Student: What surface does this nanobody cover on its target, a BON domain-containing protein from Desulfovermiculus?

The target sequence is MDQDSHRQDPSFQEEMEHLSDEEAEEAIWDRIVDQAEVDMENLHLQCQNGVVSVEGLLPSALQYHELMRVLRDELNLEHVVDRIRIQDEVNLGDDEDLDLYIPDEE

The starting binder is QVQLQESGGGLVQAGSSLRLACAATGSISSIRSIGWYRQAPGKQRGMVAIITSRGSTGYADSVKGRFTISRDNAKNTVYLQMNSLKPEDTATYYCHALSGSSGGTYISIDQYWGQGTQVTVSS

Modelled complex:
């Protein structure tokens, strides 16, 4: 096993530089499947001009945090837009303003 | 500009408890979730527990029922209470934060790692 840390996932950033948006989307999707136990059934991912948008519904806080960690840390994607809702928080019935974004606060 | 500082690690006997703390400073109002991760020598870093700004939590199967994550908003600190410790819990424990920021037409996610605190559980 190669113990050199720059070889863990550095080539993905270099690959991304040579991919079309559609190719980048597929590559990112494949890495999420490989590296995170995330229910992707209700997720949509778009890549446009180096910005990765993820939108939809995840069942738990655990899957949310792991997905974002993989995108930002493992894949080192500089610009990730988060439009995800967490089902556990939505299922409370009283809480439409989950922690996924704050549209006019800042 | 979020800084995370872990504390509370140490050397303990199996069956003991420890409480780790992750203190956050800087632009902390934008933090959306904080997680604890751990890495033993020769292994990949793995998720342990997650808590969101709304209070939702999640745990790895290997720690459910033994570990509890919590937040003290007055101290801007997230705690990991670790009970019934086992030798396989031996690892460096890291705090990880996700924060949101407005980028004009979209909200982007930033990440921050702490420097780690060692937990060693002897049999």

Tutor: It covers one face of a helix running through target Ala61 to Asp73, the strand around Val80, and a patch near Glu89. Numbering is sequential along each chain, with no antibody scheme. Every structure and effect here is computed, and none comes from a binding measurement. Each round is compared with the parent sequence, the best design so far.

Student: In the first round, what happens to affinity with Y106F? The binder's Tyr106, in CDR3, rests against target Val81.

Tutor: Predicted affinity falls sharply. Phe106 only grazes target Val80 and Val81, and nearby CDR3 contacts rearrange. The hydroxyl may help seat the ring, though it has no evident hydrogen-bond partner on the target.

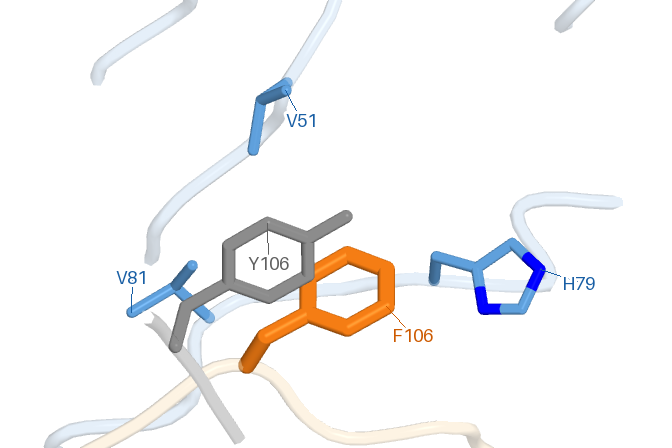
Y106F beside target Val51, His79 and Val81, with the old side chain gray, the new one orange and target residues blue. Each close-up shows one of several predicted models, with close polar atoms joined by dashes; the text goes by what most predictions agree on, which may be fewer bonds.

Student: Is H96Q deleterious? His96 of CDR3 hydrogen-bonds to target His65 and lies against Arg69.

Tutor: Yes, severely so in the prediction, which finds no reliable binding position. Glutamine can hydrogen-bond too, so the flat ring's fit against the helix probably matters.

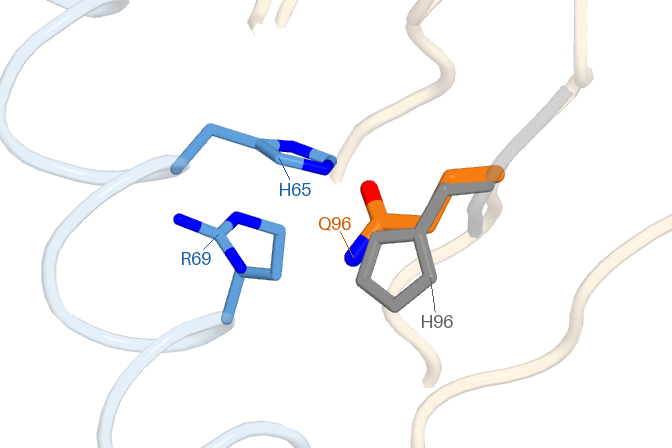
H96Q, overlaid on the earlier pose, with target His65 and Arg69.

Student: Does T52H+L98M+Q111Y hold on as well as the parent? In CDR2, Thr52 contacts target Ala61 and hydrogen-bonds to Glu89. In CDR3, Leu98 sits on target His65 and Met68, while Gln111 lies against Arg72 and Asp73, hydrogen-bonding to the latter.

Tutor: No, it is expected to hold on far less well. The model cannot place it with confidence. Longer or bulkier side chains may crowd the interface, but no single mutation can be blamed.

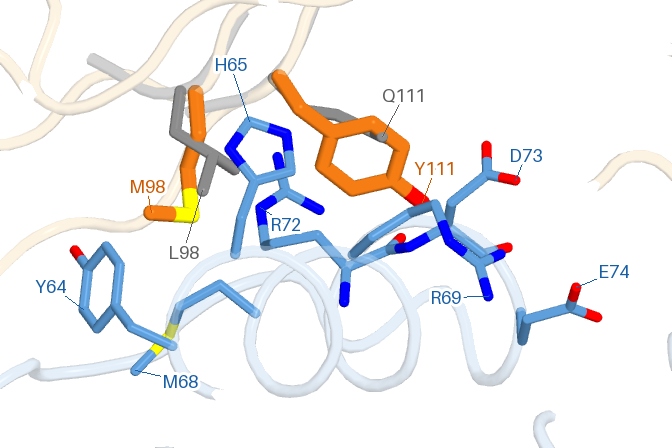
Q111Y and L98M, overlaid on the earlier pose, near target His65, Met68, Arg72 and Asp73.

Student: Does L98T alone tighten or loosen the complex? It replaces the binder leucine on target His65 and Met68.

Tutor: It greatly loosens the modelled complex, leaving no dependable pose. Threonine is shorter and more polar, so it probably cannot fill the greasy space that leucine fits.

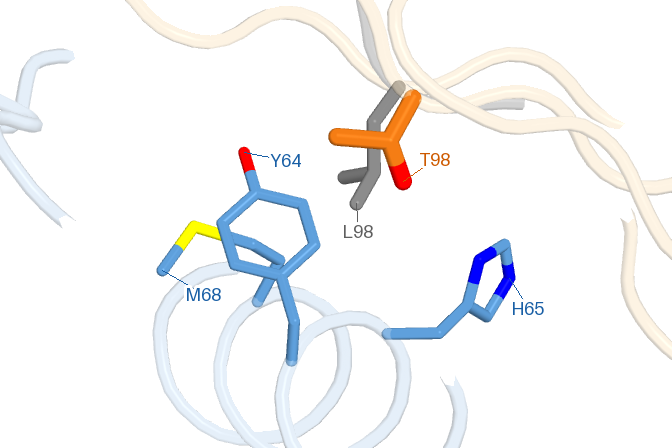
L98T with target Tyr64, His65 and Met68.

Student: What does S56H do to complex formation? Ser56 of CDR2 nestles against target Glu89 and hydrogen-bonds to it.

Tutor: Complex formation is predicted to be strongly disfavoured. No trustworthy arrangement emerges, perhaps because a ring is too bulky for serine's place.

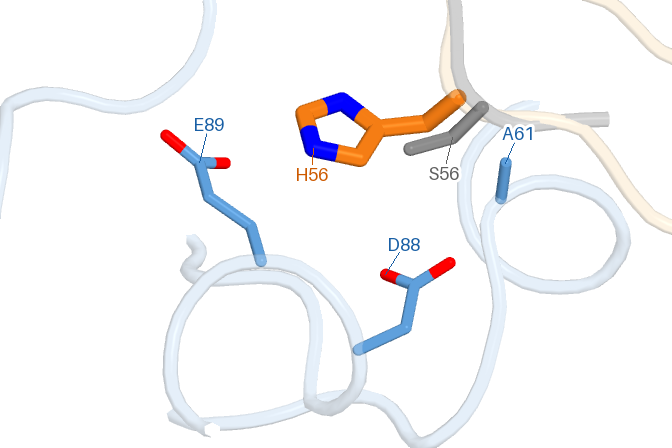
S56H with target Ala61, Asp88 and Glu89.

Student: Should Q111S bind worse than the parent? The binder's Gln111 touches target Arg72 and hydrogen-bonds to Asp73.

Tutor: No, it is predicted to bind better, and it becomes the parent sequence. Ser111 keeps both interactions, and binder His96 now also packs against target His65. A shorter hydrogen-bond donor may let CDR3 settle more snugly on the helix.

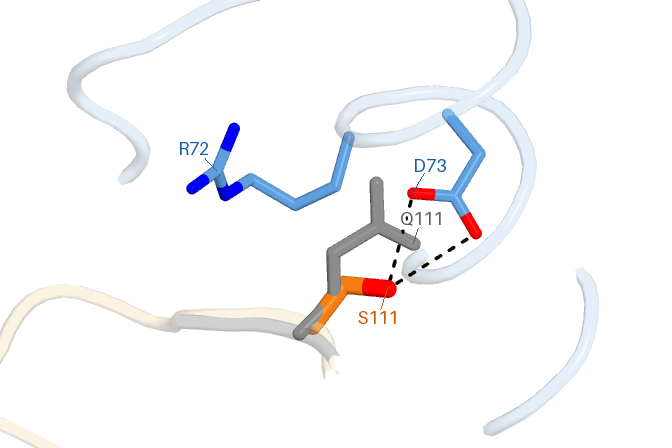
Q111S with target Arg72 and Asp73.

Student: What happens to affinity when S111D replaces that serine, the partner of target Arg72 and Asp73?

Tutor: Computed affinity drops steeply. Asp111 puts a negative charge close to target Asp73, and the binder shifts. Trading a hydrogen bond for repulsion is the likely cause, so being short is not enough.

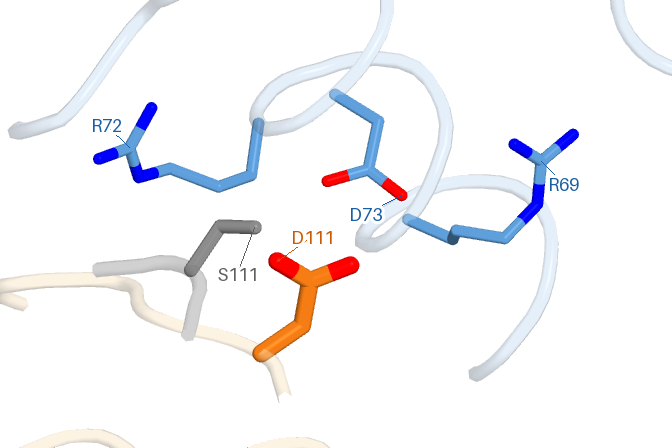
S111D with target Arg69, Arg72 and Asp73.

Student: Is S56F+S108D+I109A deleterious? Binder Ser56 bonds to target Glu89, and Ser108 of CDR3 brushes Val80. Binder Ile109 contacts target Met68 and Asp82, and its backbone hydrogen-bonds to Arg72 and the Val80 backbone.

Tutor: Yes, the predicted loss is large. Phe56 lies against target Asp88, Glu89 and Leu92, but binder Thr52 loses its bond to Glu89. Asp108 just reaches target Arg72, and Ala109 keeps only the backbone bond to that arginine. Both loops change, so the cause stays unassigned.

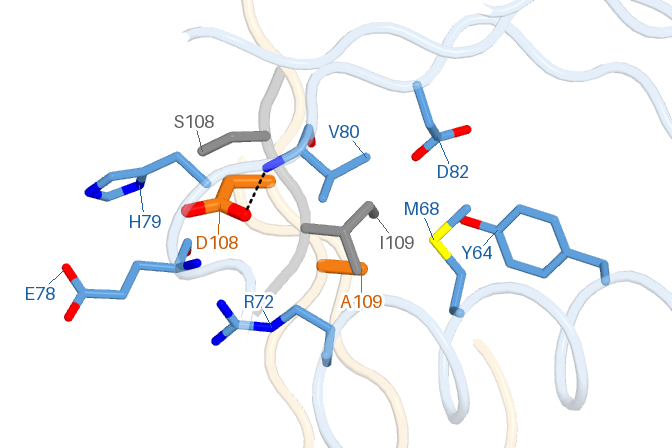
I109A and S108D near target Met68, Arg72, Val80 and Asp82.

Student: Does G58S hold on as well as before? Gly58 of CDR2 is only just in reach of target Leu62.

Tutor: Yes, about as well in the model, so the parent stays. Ser58 packs against target Ala61 and Leu62 and hydrogen-bonds to their backbone, while binder Ser56 loses its bond to Glu89. Gain and loss may cancel.

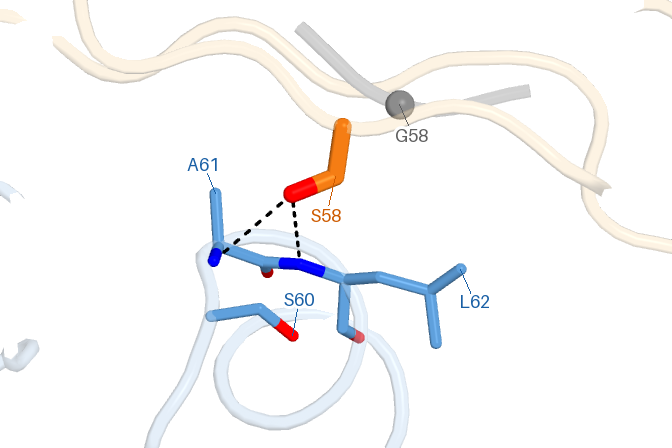
G58S with target Ser60, Ala61 and Leu62.

Student: Does I109G tighten or loosen the complex? It removes the binder side chain lying on target Met68 and Asp82.

Tutor: Neither; predicted binding is about unchanged, and the parent stays. Gly109 has no lasting target contact, and the pose moves. Arg32 of CDR1 switches its salt bridge from target Asp82 to Glu89 and leans on Tyr64, which may compensate.

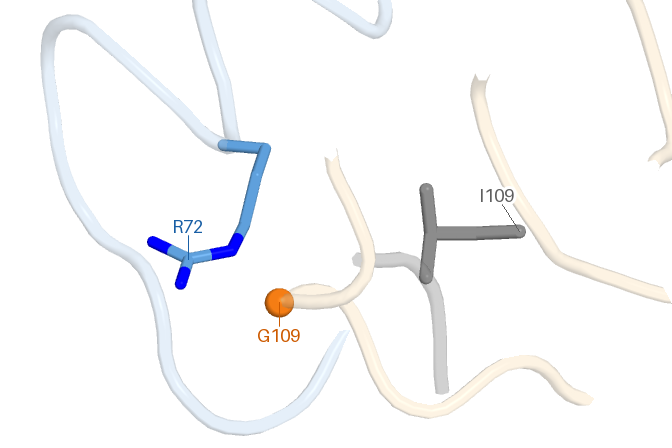
I109G near target Arg72, with the old binder overlaid on the new pose.

Student: How does R54G+G58S+S108T affect complex formation? Arg54 of CDR2 lies along target Glu89, while binder Gly58 and Ser108 skim target Leu62 and Val80.

Tutor: It is predicted to leave complex formation essentially unaffected, and is not carried forward. Gly54 hardly reaches target Glu89, Ser58 repeats its earlier contacts, and Thr108 packs against target Val80. The arginine seems dispensable, at least in this combination.

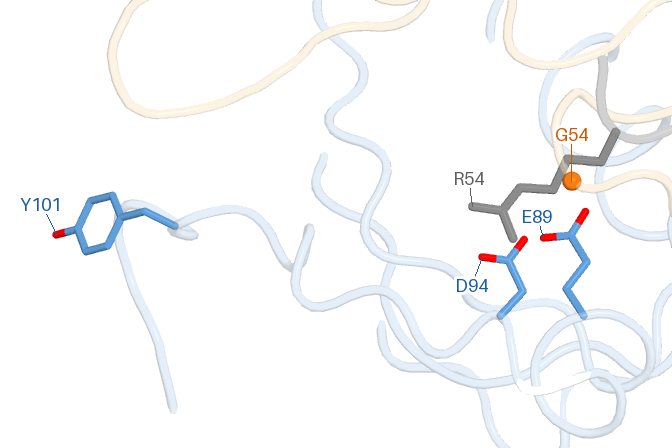
R54G with target Glu89, Asp94 and Tyr101.

Student: Should T52V bind worse? The binder's Thr52 sits on target Ala61 and hydrogen-bonds to Glu89.

Tutor: Yes, worse than the parent in the prediction. Val52 makes only faint contact with either residue. Valine has nearly threonine's shape but no hydroxyl, so the missing hydrogen bond is the likely cost.

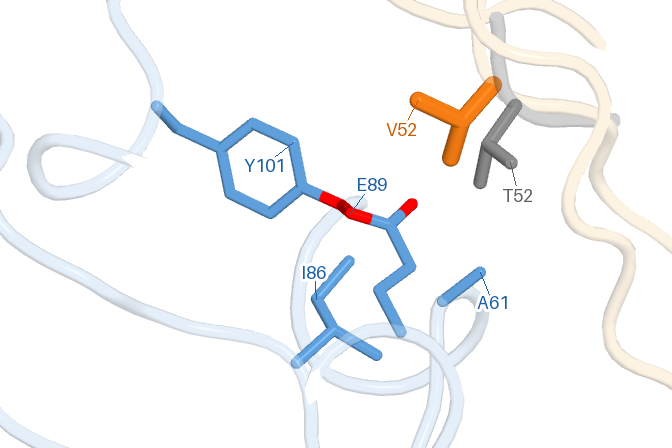
T52V with target Ala61, Ile86 and Glu89.

Student: What happens to affinity with S108W, where the binder's serine only brushes target Val80?

Tutor: Predicted affinity falls a long way, and the model settles on no convincing pose. A spot that accommodates serine or threonine may lack room for an indole beside the target strand.

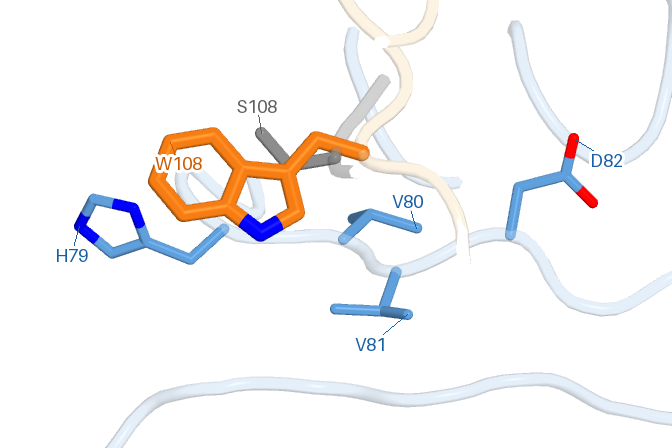
S108W, overlaid on the earlier pose, with target His79, Val80, Val81 and Asp82.

Student: Is T57I+G100L+S108T deleterious? Thr57 of CDR2 grazes target Ala61, Gly100 of CDR3 has no regular contact, and binder Ser108 skims target Val80.

Tutor: No, it is predicted to be advantageous, and all three mutations enter the parent sequence. Ile57 still only grazes target Ala61, Leu100 just reaches Asp82, and Thr108 packs against Val80. Binder Arg32 leaves target Asp82 for Glu89 and Tyr64, and binder Ser56 loses its Glu89 bond. Both Thr108 and the arginine switch also appear in neutral variants, so neither clearly explains the gain.

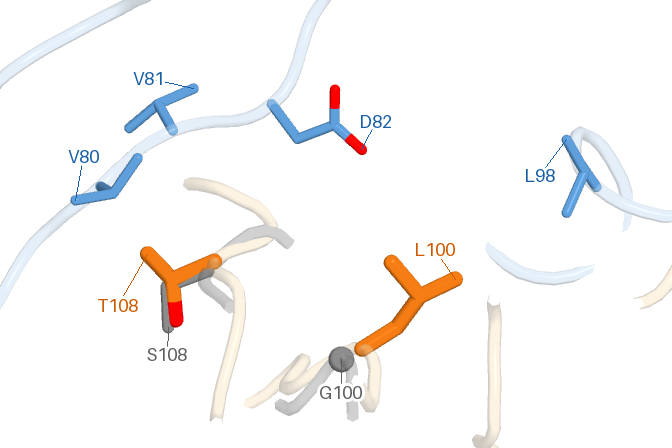
S108T and G100L with target Val80, Val81, Asp82 and Leu98.

Student: Does S101T hold on as well as this parent? Ser101 of CDR3 makes no consistent target contact.

Tutor: Yes, just as well by prediction, and the parent stays. Thr101 is equally detached, which probably explains the tolerance, although binder Tyr106 loses a contact with target Val51.

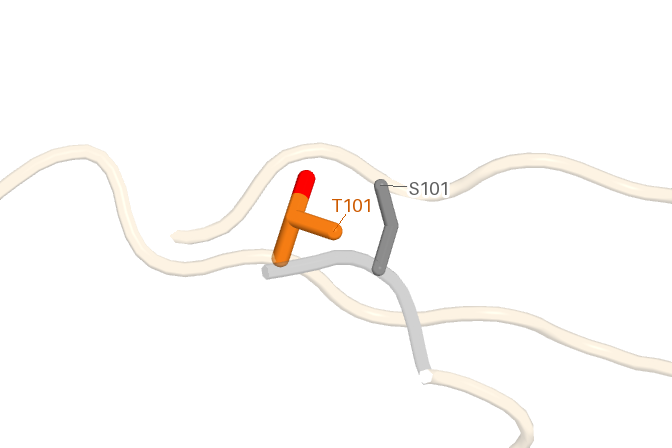
S101T, with no target residue near enough to draw.

Student: Does S33G+T52V+T108D tighten or loosen the complex? Ser33 of CDR1 hydrogen-bonds to target His65, binder Thr52 bonds to target Glu89, and binder Thr108 rests on target Val80.

Tutor: It loosens the modelled complex considerably. Gly33 scarcely meets target His65, Val52 packs against Ala61 and Ile86, and Asp108 hydrogen-bonds to His79. Losing two hydroxyl bonds is a plausible cause. T52V is unfavourable alone in the previous parent, but the other two are never isolated.

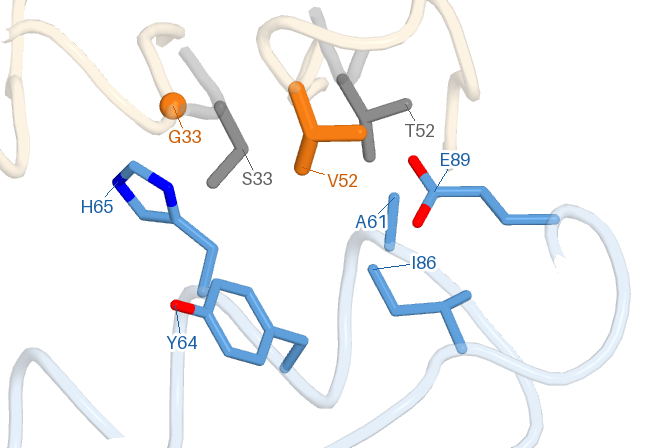
T52V and S33G with target Ala61, His65, Ile86 and Glu89.

Student: What is expected of S29T+A97V+S102A? Ser29 in CDR1 and Ser102 in CDR3 have no stable target contacts, and Ala97 in CDR3 lightly touches target His65.

Tutor: Complex formation is predicted to be about the same, so the parent stays. Thr29 and Ala102 remain uninvolved, and Val97 is still at the fringe of target His65. These modest changes probably lie too far out to matter.

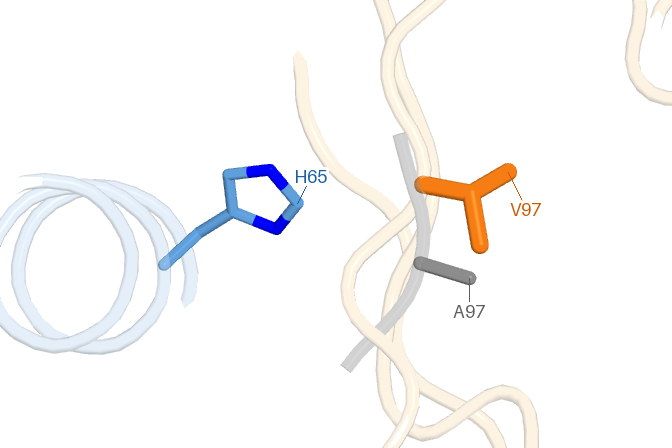
A97V with target His65.

Student: Should R54M+L98D+I107R bind worse? Binder Arg54 lies along target Glu89 and hydrogen-bonds to the backbone of Gly93 and Asp94. Binder Leu98 sits on target His65 and Met68, and Ile107 of CDR3 skims target Val80, Val81, Asp82 and Tyr101.

Tutor: Yes, far worse in the prediction, with no credible pose. A charge pressed against target Met68 is a natural suspect, given the L98T result, but the three mutations cannot be separated.

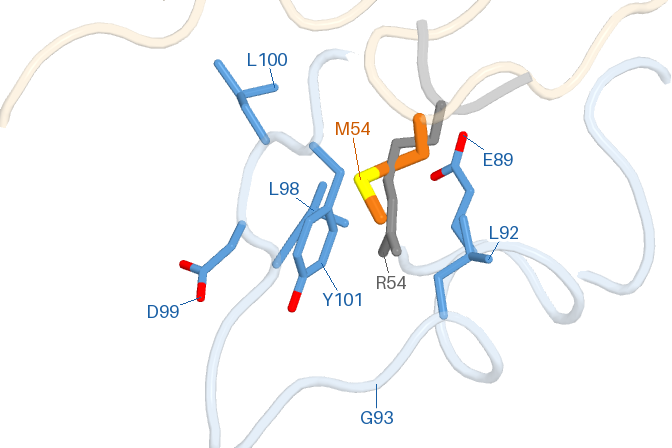
R54M with target Glu89, Leu92 and Gly93.

Student: Which design is best overall?

Tutor: The one carrying T57I+G100L+S108T+Q111S. It is predicted to bind better than the start, with a confidently modelled interface.

Its sequence is QVQLQESGGGLVQAGSSLRLACAATGSISSIRSIGWYRQAPGKQRGMVAIITSRGSIGYADSVKGRFTISRDNAKNTVYLQMNSLKPEDTATYYCHALSLSSGGTYITIDSYWGQGTQVTVSS

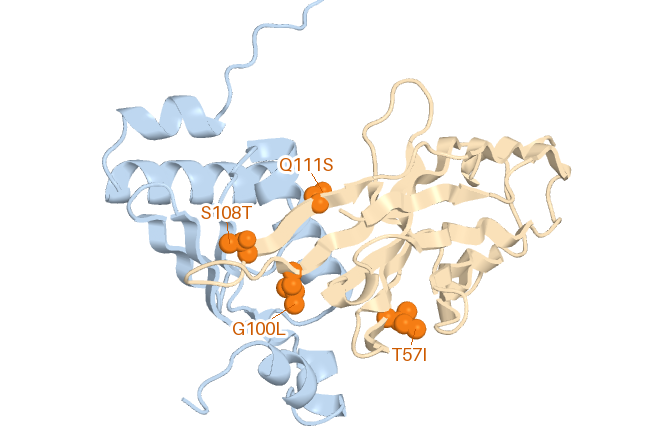
The whole final complex, with the target pale blue, the binder pale orange and the side chains that differ from the start as orange spheres.

Student: So what does this target want from a binder?

Tutor: The predictions favour a close fit along the helix: binder His96 against target His65 and Arg69, leucine at binder position 98 against His65 and Met68, and a short, uncharged donor, Ser111, for target Asp73. Binder Ser33, Ile50 and framework residues Tyr37, Met47 and Trp113 also line this helix, though none is tested alone.

On either side, they favour binder Tyr106 on target Val81, a small residue such as Thr108 on target Val80, and the hydroxyl of binder Thr52 for target Glu89. Binder positions 29, 58, 97, 101 and 102 accept modest changes, and 54 and 109 accept glycine in the settings tried.

They disfavour a negative charge facing target Asp73, bulky rings at binder positions 56 and 108, polar replacements for the binder's Leu98, and removing the hydroxyl from its Thr52 or Tyr106.